# Nanobody design against a DUF995 protein

The target is a DUF995 domain-containing protein from Comamonadaceae.

Target sequence: MFTRYAISALLCIAAVPAVSEESAPVQSRVFLSKAEIETTLIGKPIISSNLSTGMVSRWQFYSDGRVDFVNQSGPGKASGKWVLNPDGSMCVTMISRTGCRYWFRNEKDGGIANAQTREPNAPTVAEIRFE

Starting nanobody, numbered sequentially: QVQLQESGGGLVQAGGSLRLSCTTSGLTSSIIPVSWFRQAPGEEREFVGAIMRDDGSTDYADSVKGRFTISRDNAKNTFYLQMNSLKTEDTAVYYCAALVRRRGPAYSPSQYWGQGTQVTVSS

Nothing here is measured at the bench: structures and binding effects alike are a model's predictions.

## 1. Ser35Glu, Ser108Leu and Pro109Met

We begin with Ser35Glu in the nanobody's CDR1, plus Ser108Leu and Pro109Met in CDR3. Ser35 hydrogen-bonds to the backbone of target Thr53, Ser108 lies against target Ile128 and Arg129, and Pro109 meets target Ser49 and Glu127.

This mutant ranks far lower, so the starting design remains our template, the best so far. No reliable pose emerges. Burying a charge at 35 may be costly, but we cannot separate the three replacements.

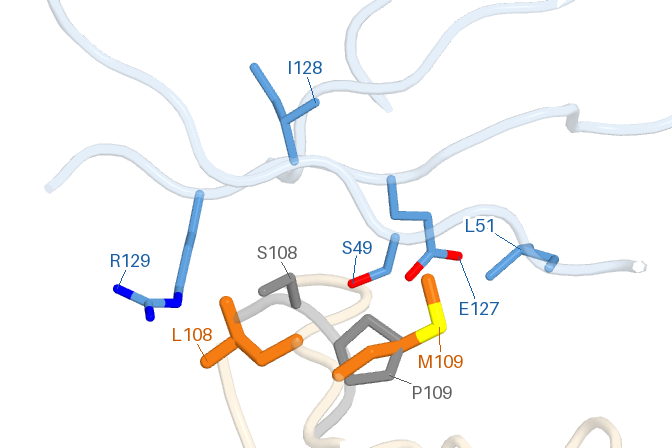
Pro109Met and Ser108Leu are overlaid on the earlier pose near target Ser49, Glu127, Ile128 and Arg129, with old side chains gray, new ones orange and target residues blue. The close-ups each come from a single predicted structure, whose polar contacts are dashed; the text counts only contacts that most of the models share.

## 2. Met52Arg

Next comes Met52Arg in CDR2, where the methionine rests on target Ser52.

The result is a predicted gain, and a new template. The arginine only grazes target Leu51 and Ser52, while nanobody Ala106 loses a backbone hydrogen bond to target Asp109. These contacts do not explain the improvement.

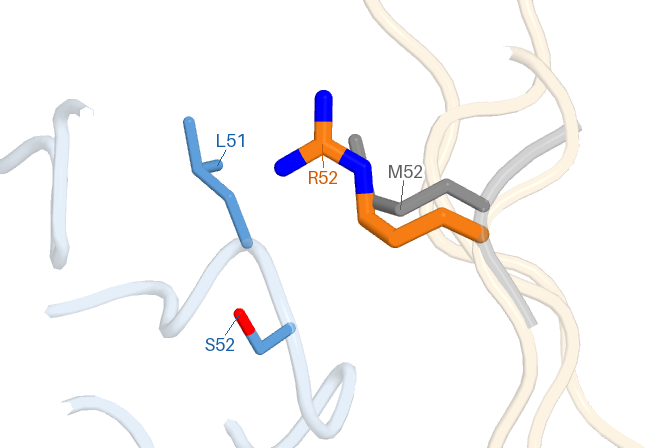
Met52Arg is shown beside target Leu51 and Ser52.

## 3. Pro33Thr, Ser35Thr and Pro109Leu

Now we combine Pro33Thr, Ser35Thr and Pro109Leu. In the template, Pro33 touches target Ser52, Ser35 bonds to the target's Thr53 backbone, and Pro109 touches target Ser49.

The mutant ranks higher, and all three carry forward. Thr33 hydrogen-bonds to the backbone of target Leu51 and contacts Gly54, Thr35 preserves the Thr53 bond, and Leu109 reaches target Ser49 and Glu127. Small hydroxyl side chains plausibly suit this exposed backbone, though the credit is shared.

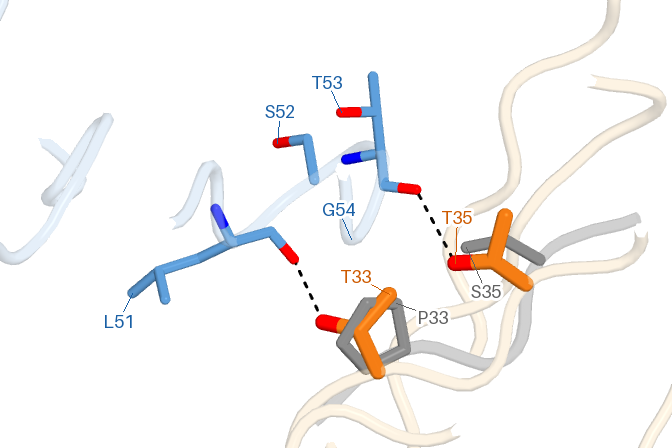
Pro33Thr and Ser35Thr appear with target Leu51, Ser52, Thr53 and Gly54.

## 4. Ala106Thr

Ala106Thr alters a CDR3 residue that currently has no consistent contact with the target.

The ranking is essentially unchanged, and we keep alanine. Threonine finds no lasting partner either, which probably explains the indifference.

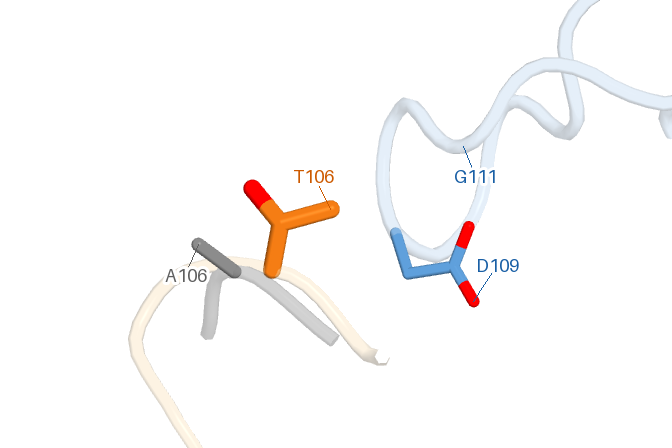
Ala106Thr is drawn with target Asp109 and Gly111.

## 5. Asp59Phe and Tyr107Asn

Consider Asp59Phe in CDR2 with Tyr107Asn in CDR3. Asp59 just brushes target Thr53, and Tyr107 leans on target Asp109.

Together they are expected to enhance affinity, and both enter the template. Phe59 contacts target Leu11, Pro17 and Thr53, a largely nonpolar patch that should favor a ring over a carboxylate. Asn107 hydrogen-bonds to the backbone of target Ile112 and Ile128, as an amide is well equipped to do. Framework Glu43 and Glu44 also pick up contacts with target Arg4. Either replacement, or both, could be responsible.

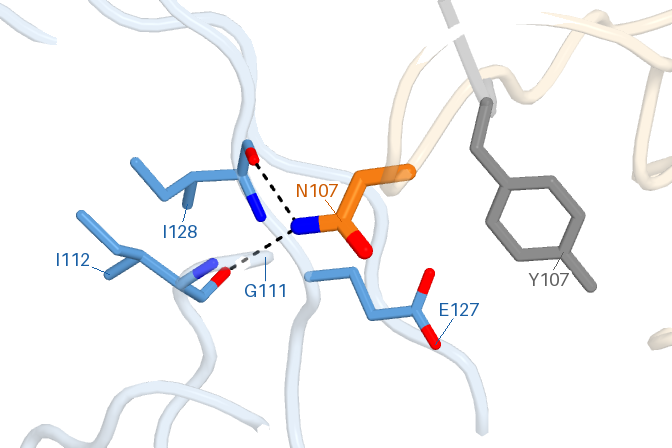
Tyr107Asn is shown near target Gly111, Ile112, Glu127 and Ile128, with the old binder overlaid on the new pose.

## 6. Arg52Gly and Arg101Tyr

Here we make Arg52Gly and Arg101Tyr. Arg52 now sits against target Leu51 and Ser52, while Arg101, in CDR3, forms a salt bridge with target Glu127.

We see a large predicted loss, and the template stays. The model cannot place this mutant with confidence. Glycine removes a packing side chain and tyrosine cannot form the salt bridge, so either could be at fault.

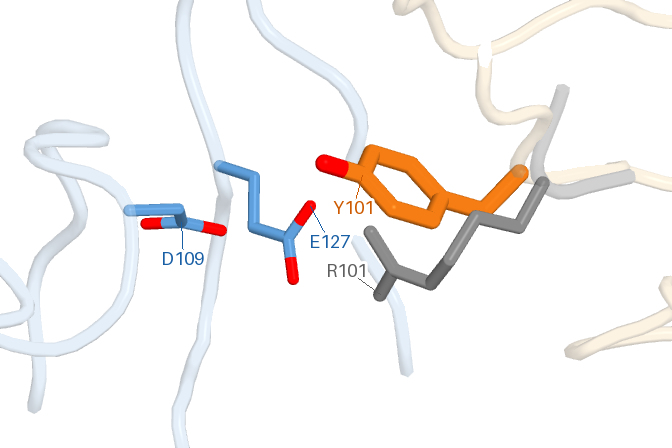
Arg101Tyr is superimposed on the earlier pose beside target Asp109 and Glu127.

## 7. Arg52Ile

Arg52Ile changes only the nanobody residue lying on target Leu51 and Ser52.

It ranks far lower and is dropped. Again there is no dependable pose, but this time one replacement is responsible. Since methionine and arginine both allow a complex, the site may need a long, flexible chain and exclude one that branches near the backbone.

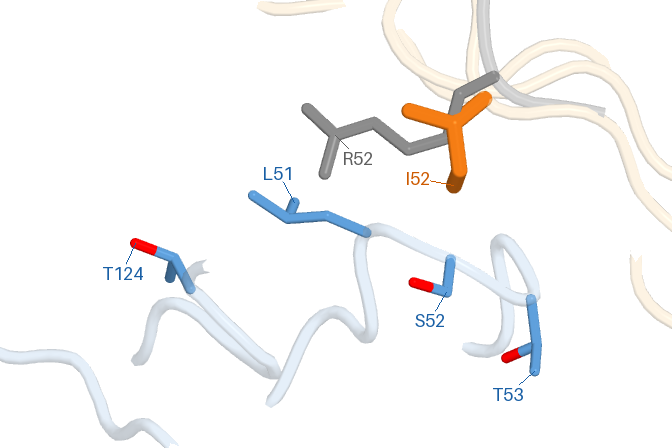
Arg52Ile is overlaid on the earlier pose among target Leu51, Ser52, Thr53 and Thr124.

## 8. Thr58Leu and Leu109Gly

We turn to Thr58Leu in CDR2, paired with Leu109Gly. Thr58 skims target Pro17, and Leu109 presses on target Glu127.

The pair is expected to reduce affinity, so neither is kept. Leu58 makes no stable contact, and Gly109 scarcely reaches target Ser49 and Arg129. Nanobody Asn107 also loses its bond to target Ile112. Removing the leucine at 109 may loosen CDR3, although that replacement is not isolated.

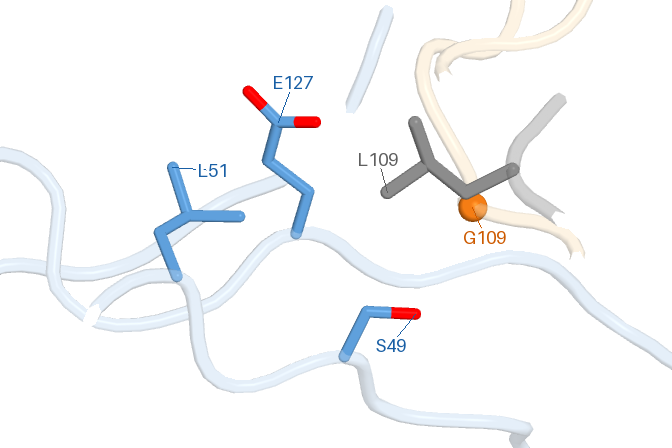
Leu109Gly appears with target Ser49, Leu51 and Glu127.

## 9. Arg52Met, Phe59Asp and Leu109Pro

Arg52Met, Phe59Asp and Leu109Pro restore three starting residues. Arg52 contacts target Leu51 and Ser52, Phe59 covers target Leu11, Pro17 and Thr53, and Leu109 meets target Glu127.

The predicted loss is large, and the template holds. Met52 retains both neighbors, but Asp59 only brushes target Thr53, and Pro109 touches target Ser49 instead of Glu127. Framework Phe47 also parts from target Leu11. Losing that nonpolar packing is a likely contributor.

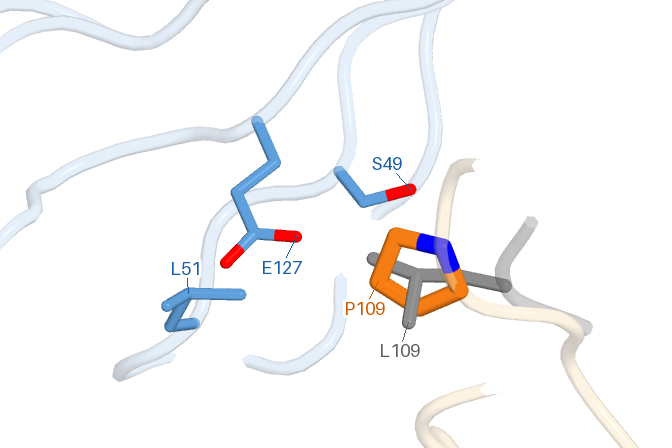
Leu109Pro is drawn beside target Ser49, Leu51 and Glu127.

## 10. Thr33Pro, Arg52Lys and Asn107Ser

This mutant carries Thr33Pro, Arg52Lys and Asn107Ser. Thr33 bonds to the target's Leu51 backbone, Arg52 touches target Leu51 and Ser52, and Asn107 bonds to the backbone of target Ile112 and Ile128.

It ranks lower, and we set it aside. Pro33 and Lys52 contact only target Ser52, and Ser107 has no regular partner. Proline cannot donate a hydrogen bond and serine is probably too short, so the missing backbone bonds offer a reasonable explanation.

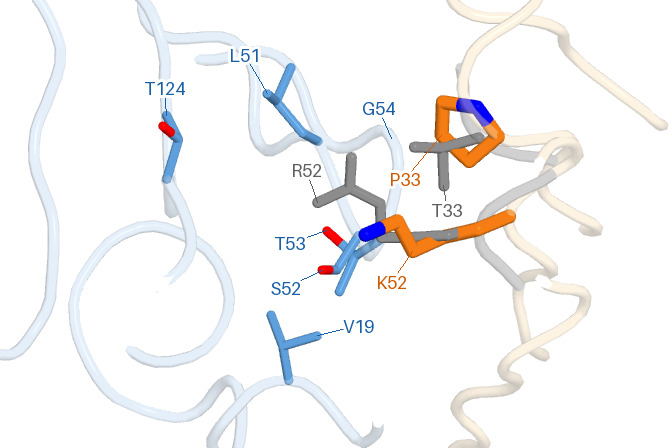
Thr33Pro and Arg52Lys are shown with target Leu51, Ser52, Thr53 and Gly54.

## 11. Arg101Tyr, Ala106Lys and Gln111Asn

Within CDR3, we try Arg101Tyr, Ala106Lys and Gln111Asn. Arg101 pairs with target Glu127, and Ala106 now touches target Asp109. Gln111 lies on target Val56 and hydrogen-bonds to target Ser73 and the Gly54 backbone.

Affinity is expected to fall sharply, leaving the template in place. No convincing pose is found. Both mutants carrying Arg101Tyr behave this way, which casts suspicion on the lost salt bridge, but the shorter amide at 111 or the lysine could also matter.

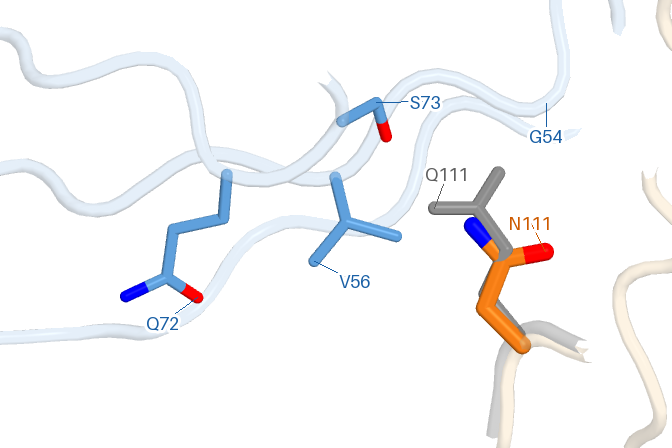
Gln111Asn is laid over the earlier pose near target Gly54, Val56, Gln72 and Ser73.

## 12. Thr35Gln

Back in CDR1, Thr35Gln replaces the hydroxyl that bonds to the target's Thr53 backbone.

The mutant ranks about level, and threonine stays. Gln35 trades that bond for contact with target Gly54. Elsewhere, nanobody Thr33 and Leu109 gain packing, while Glu43 and Glu44 lose contacts with target Arg4. These shifts may cancel; the bond at 35 appears dispensable.

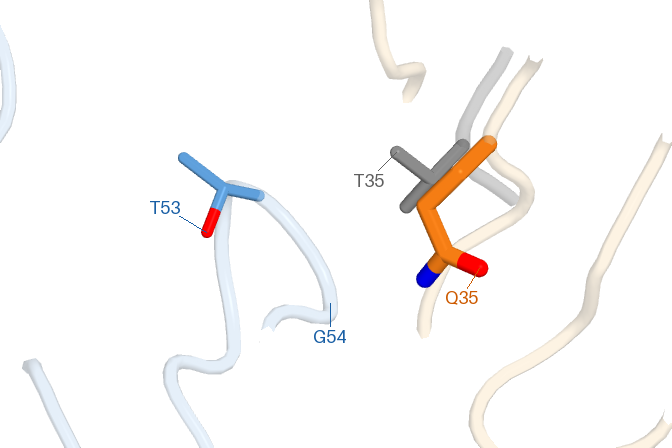
Thr35Gln appears next to target Thr53 and Gly54.

## 13. Thr33Lys and Asp55Leu

Now take Thr33Lys with Asp55Leu in CDR2. Thr33 bonds to the target's Leu51 backbone and touches Gly54, whereas Asp55 hardly meets target Ser20.

This combination ranks far lower and is discarded. Without a trustworthy pose, we can only infer that lysine crowds a space that accommodates threonine or proline. The leucine may contribute too.

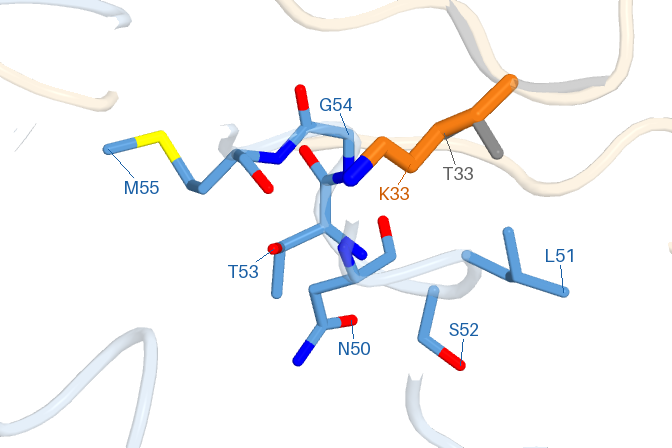
Thr33Lys is overlaid on the earlier pose along target Asn50 through Met55.

## 14. Thr58Ala

Thr58Ala trims a nanobody side chain that has only a glancing contact with target Pro17.

There is no appreciable predicted change, so the template stands. Ala58 has no persistent contact, suggesting that this position contributes little directly.

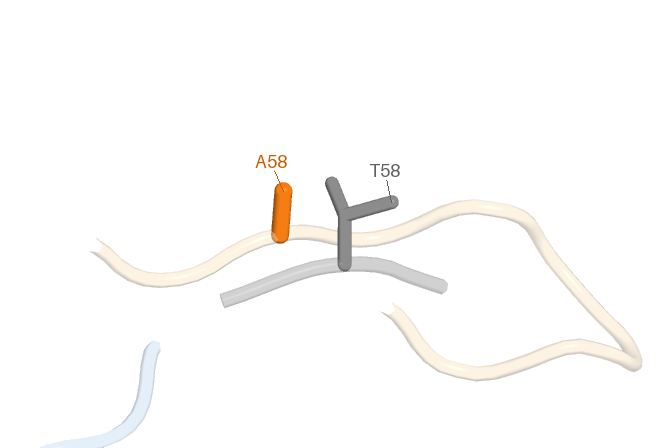
Thr58Ala is shown with no target residue close enough to draw.

## 15. Asn107Val and Leu109Trp

We pair Asn107Val with Leu109Trp. Asn107 bonds to the backbone of target Ile112 and Ile128, and Leu109 rests on target Glu127.

A large predicted loss follows, and neither is retained. Trp109 spreads over target Ser49, Ile128 and Arg129 and hydrogen-bonds to Glu127, but Val107 merely grazes its neighbors. Valine's side chain cannot replace the amide's bonds, and the bulky indole may displace the loop. More contact at one position need not improve a design.

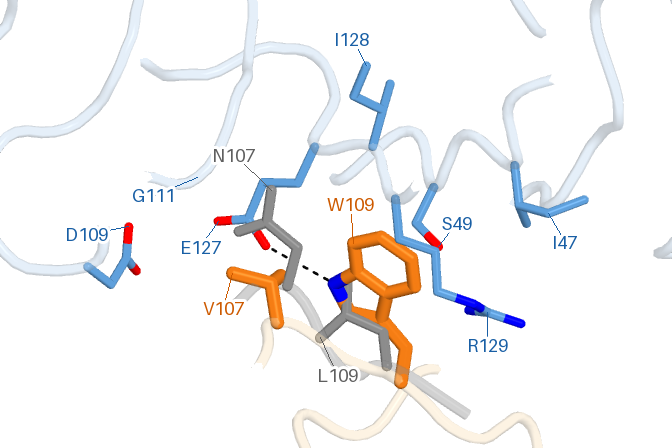
Leu109Trp and Asn107Val are drawn with target Ser49, Asp109, Gly111, Glu127, Ile128 and Arg129.

## What this target wants

The best design is mutant 5, carrying Pro33Thr, Ser35Thr, Met52Arg, Asp59Phe, Tyr107Asn and Pro109Leu. It ranks far higher than the start, with a confidently predicted interface.

Final sequence: QVQLQESGGGLVQAGGSLRLSCTTSGLTSSIITVTWFRQAPGEEREFVGAIRRDDGSTFYADSVKGRFTISRDNAKNTFYLQMNSLKTEDTAVYYCAALVRRRGPANSLSQYWGQGTQVTVSS

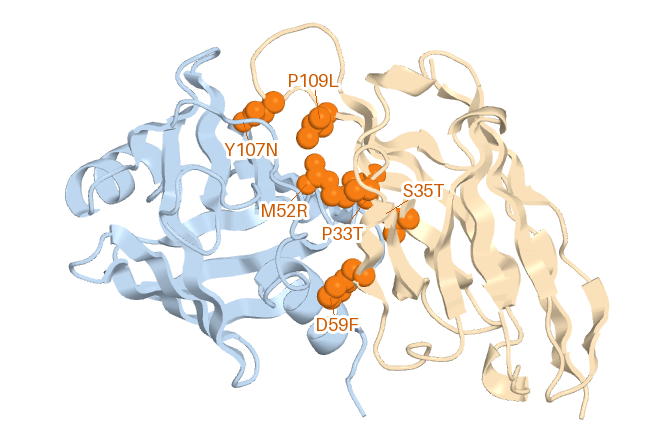
The final complex shows the target in pale blue and the nanobody in pale orange, with side chains that differ from the start as orange spheres.

Along target Leu51 to Gly54, the predictions favor a small hydrogen-bonding residue at nanobody position 33, a neutral polar one at 35, and arginine at 52. They favor an aromatic ring at 59 against target Leu11 and Pro17. In CDR3, they favor asparagine at 107 for the target's Ile112 and Ile128 backbone, with Arg101 and a medium-sized hydrophobic residue at 109 facing target Glu127.

The best design also retains Gln111 and the framework's Phe37, Phe47 and Trp113, which together cover target Thr53 to Val56 and Ser73. Nanobody positions 58 and 106 tolerate modest changes.

The clearest thing to avoid is isoleucine at 52. With less certainty, because these changes come in combinations, the predictions discourage charge at 33 or 35, losing Arg101 or the amide at 107, and either glycine or tryptophan at 109.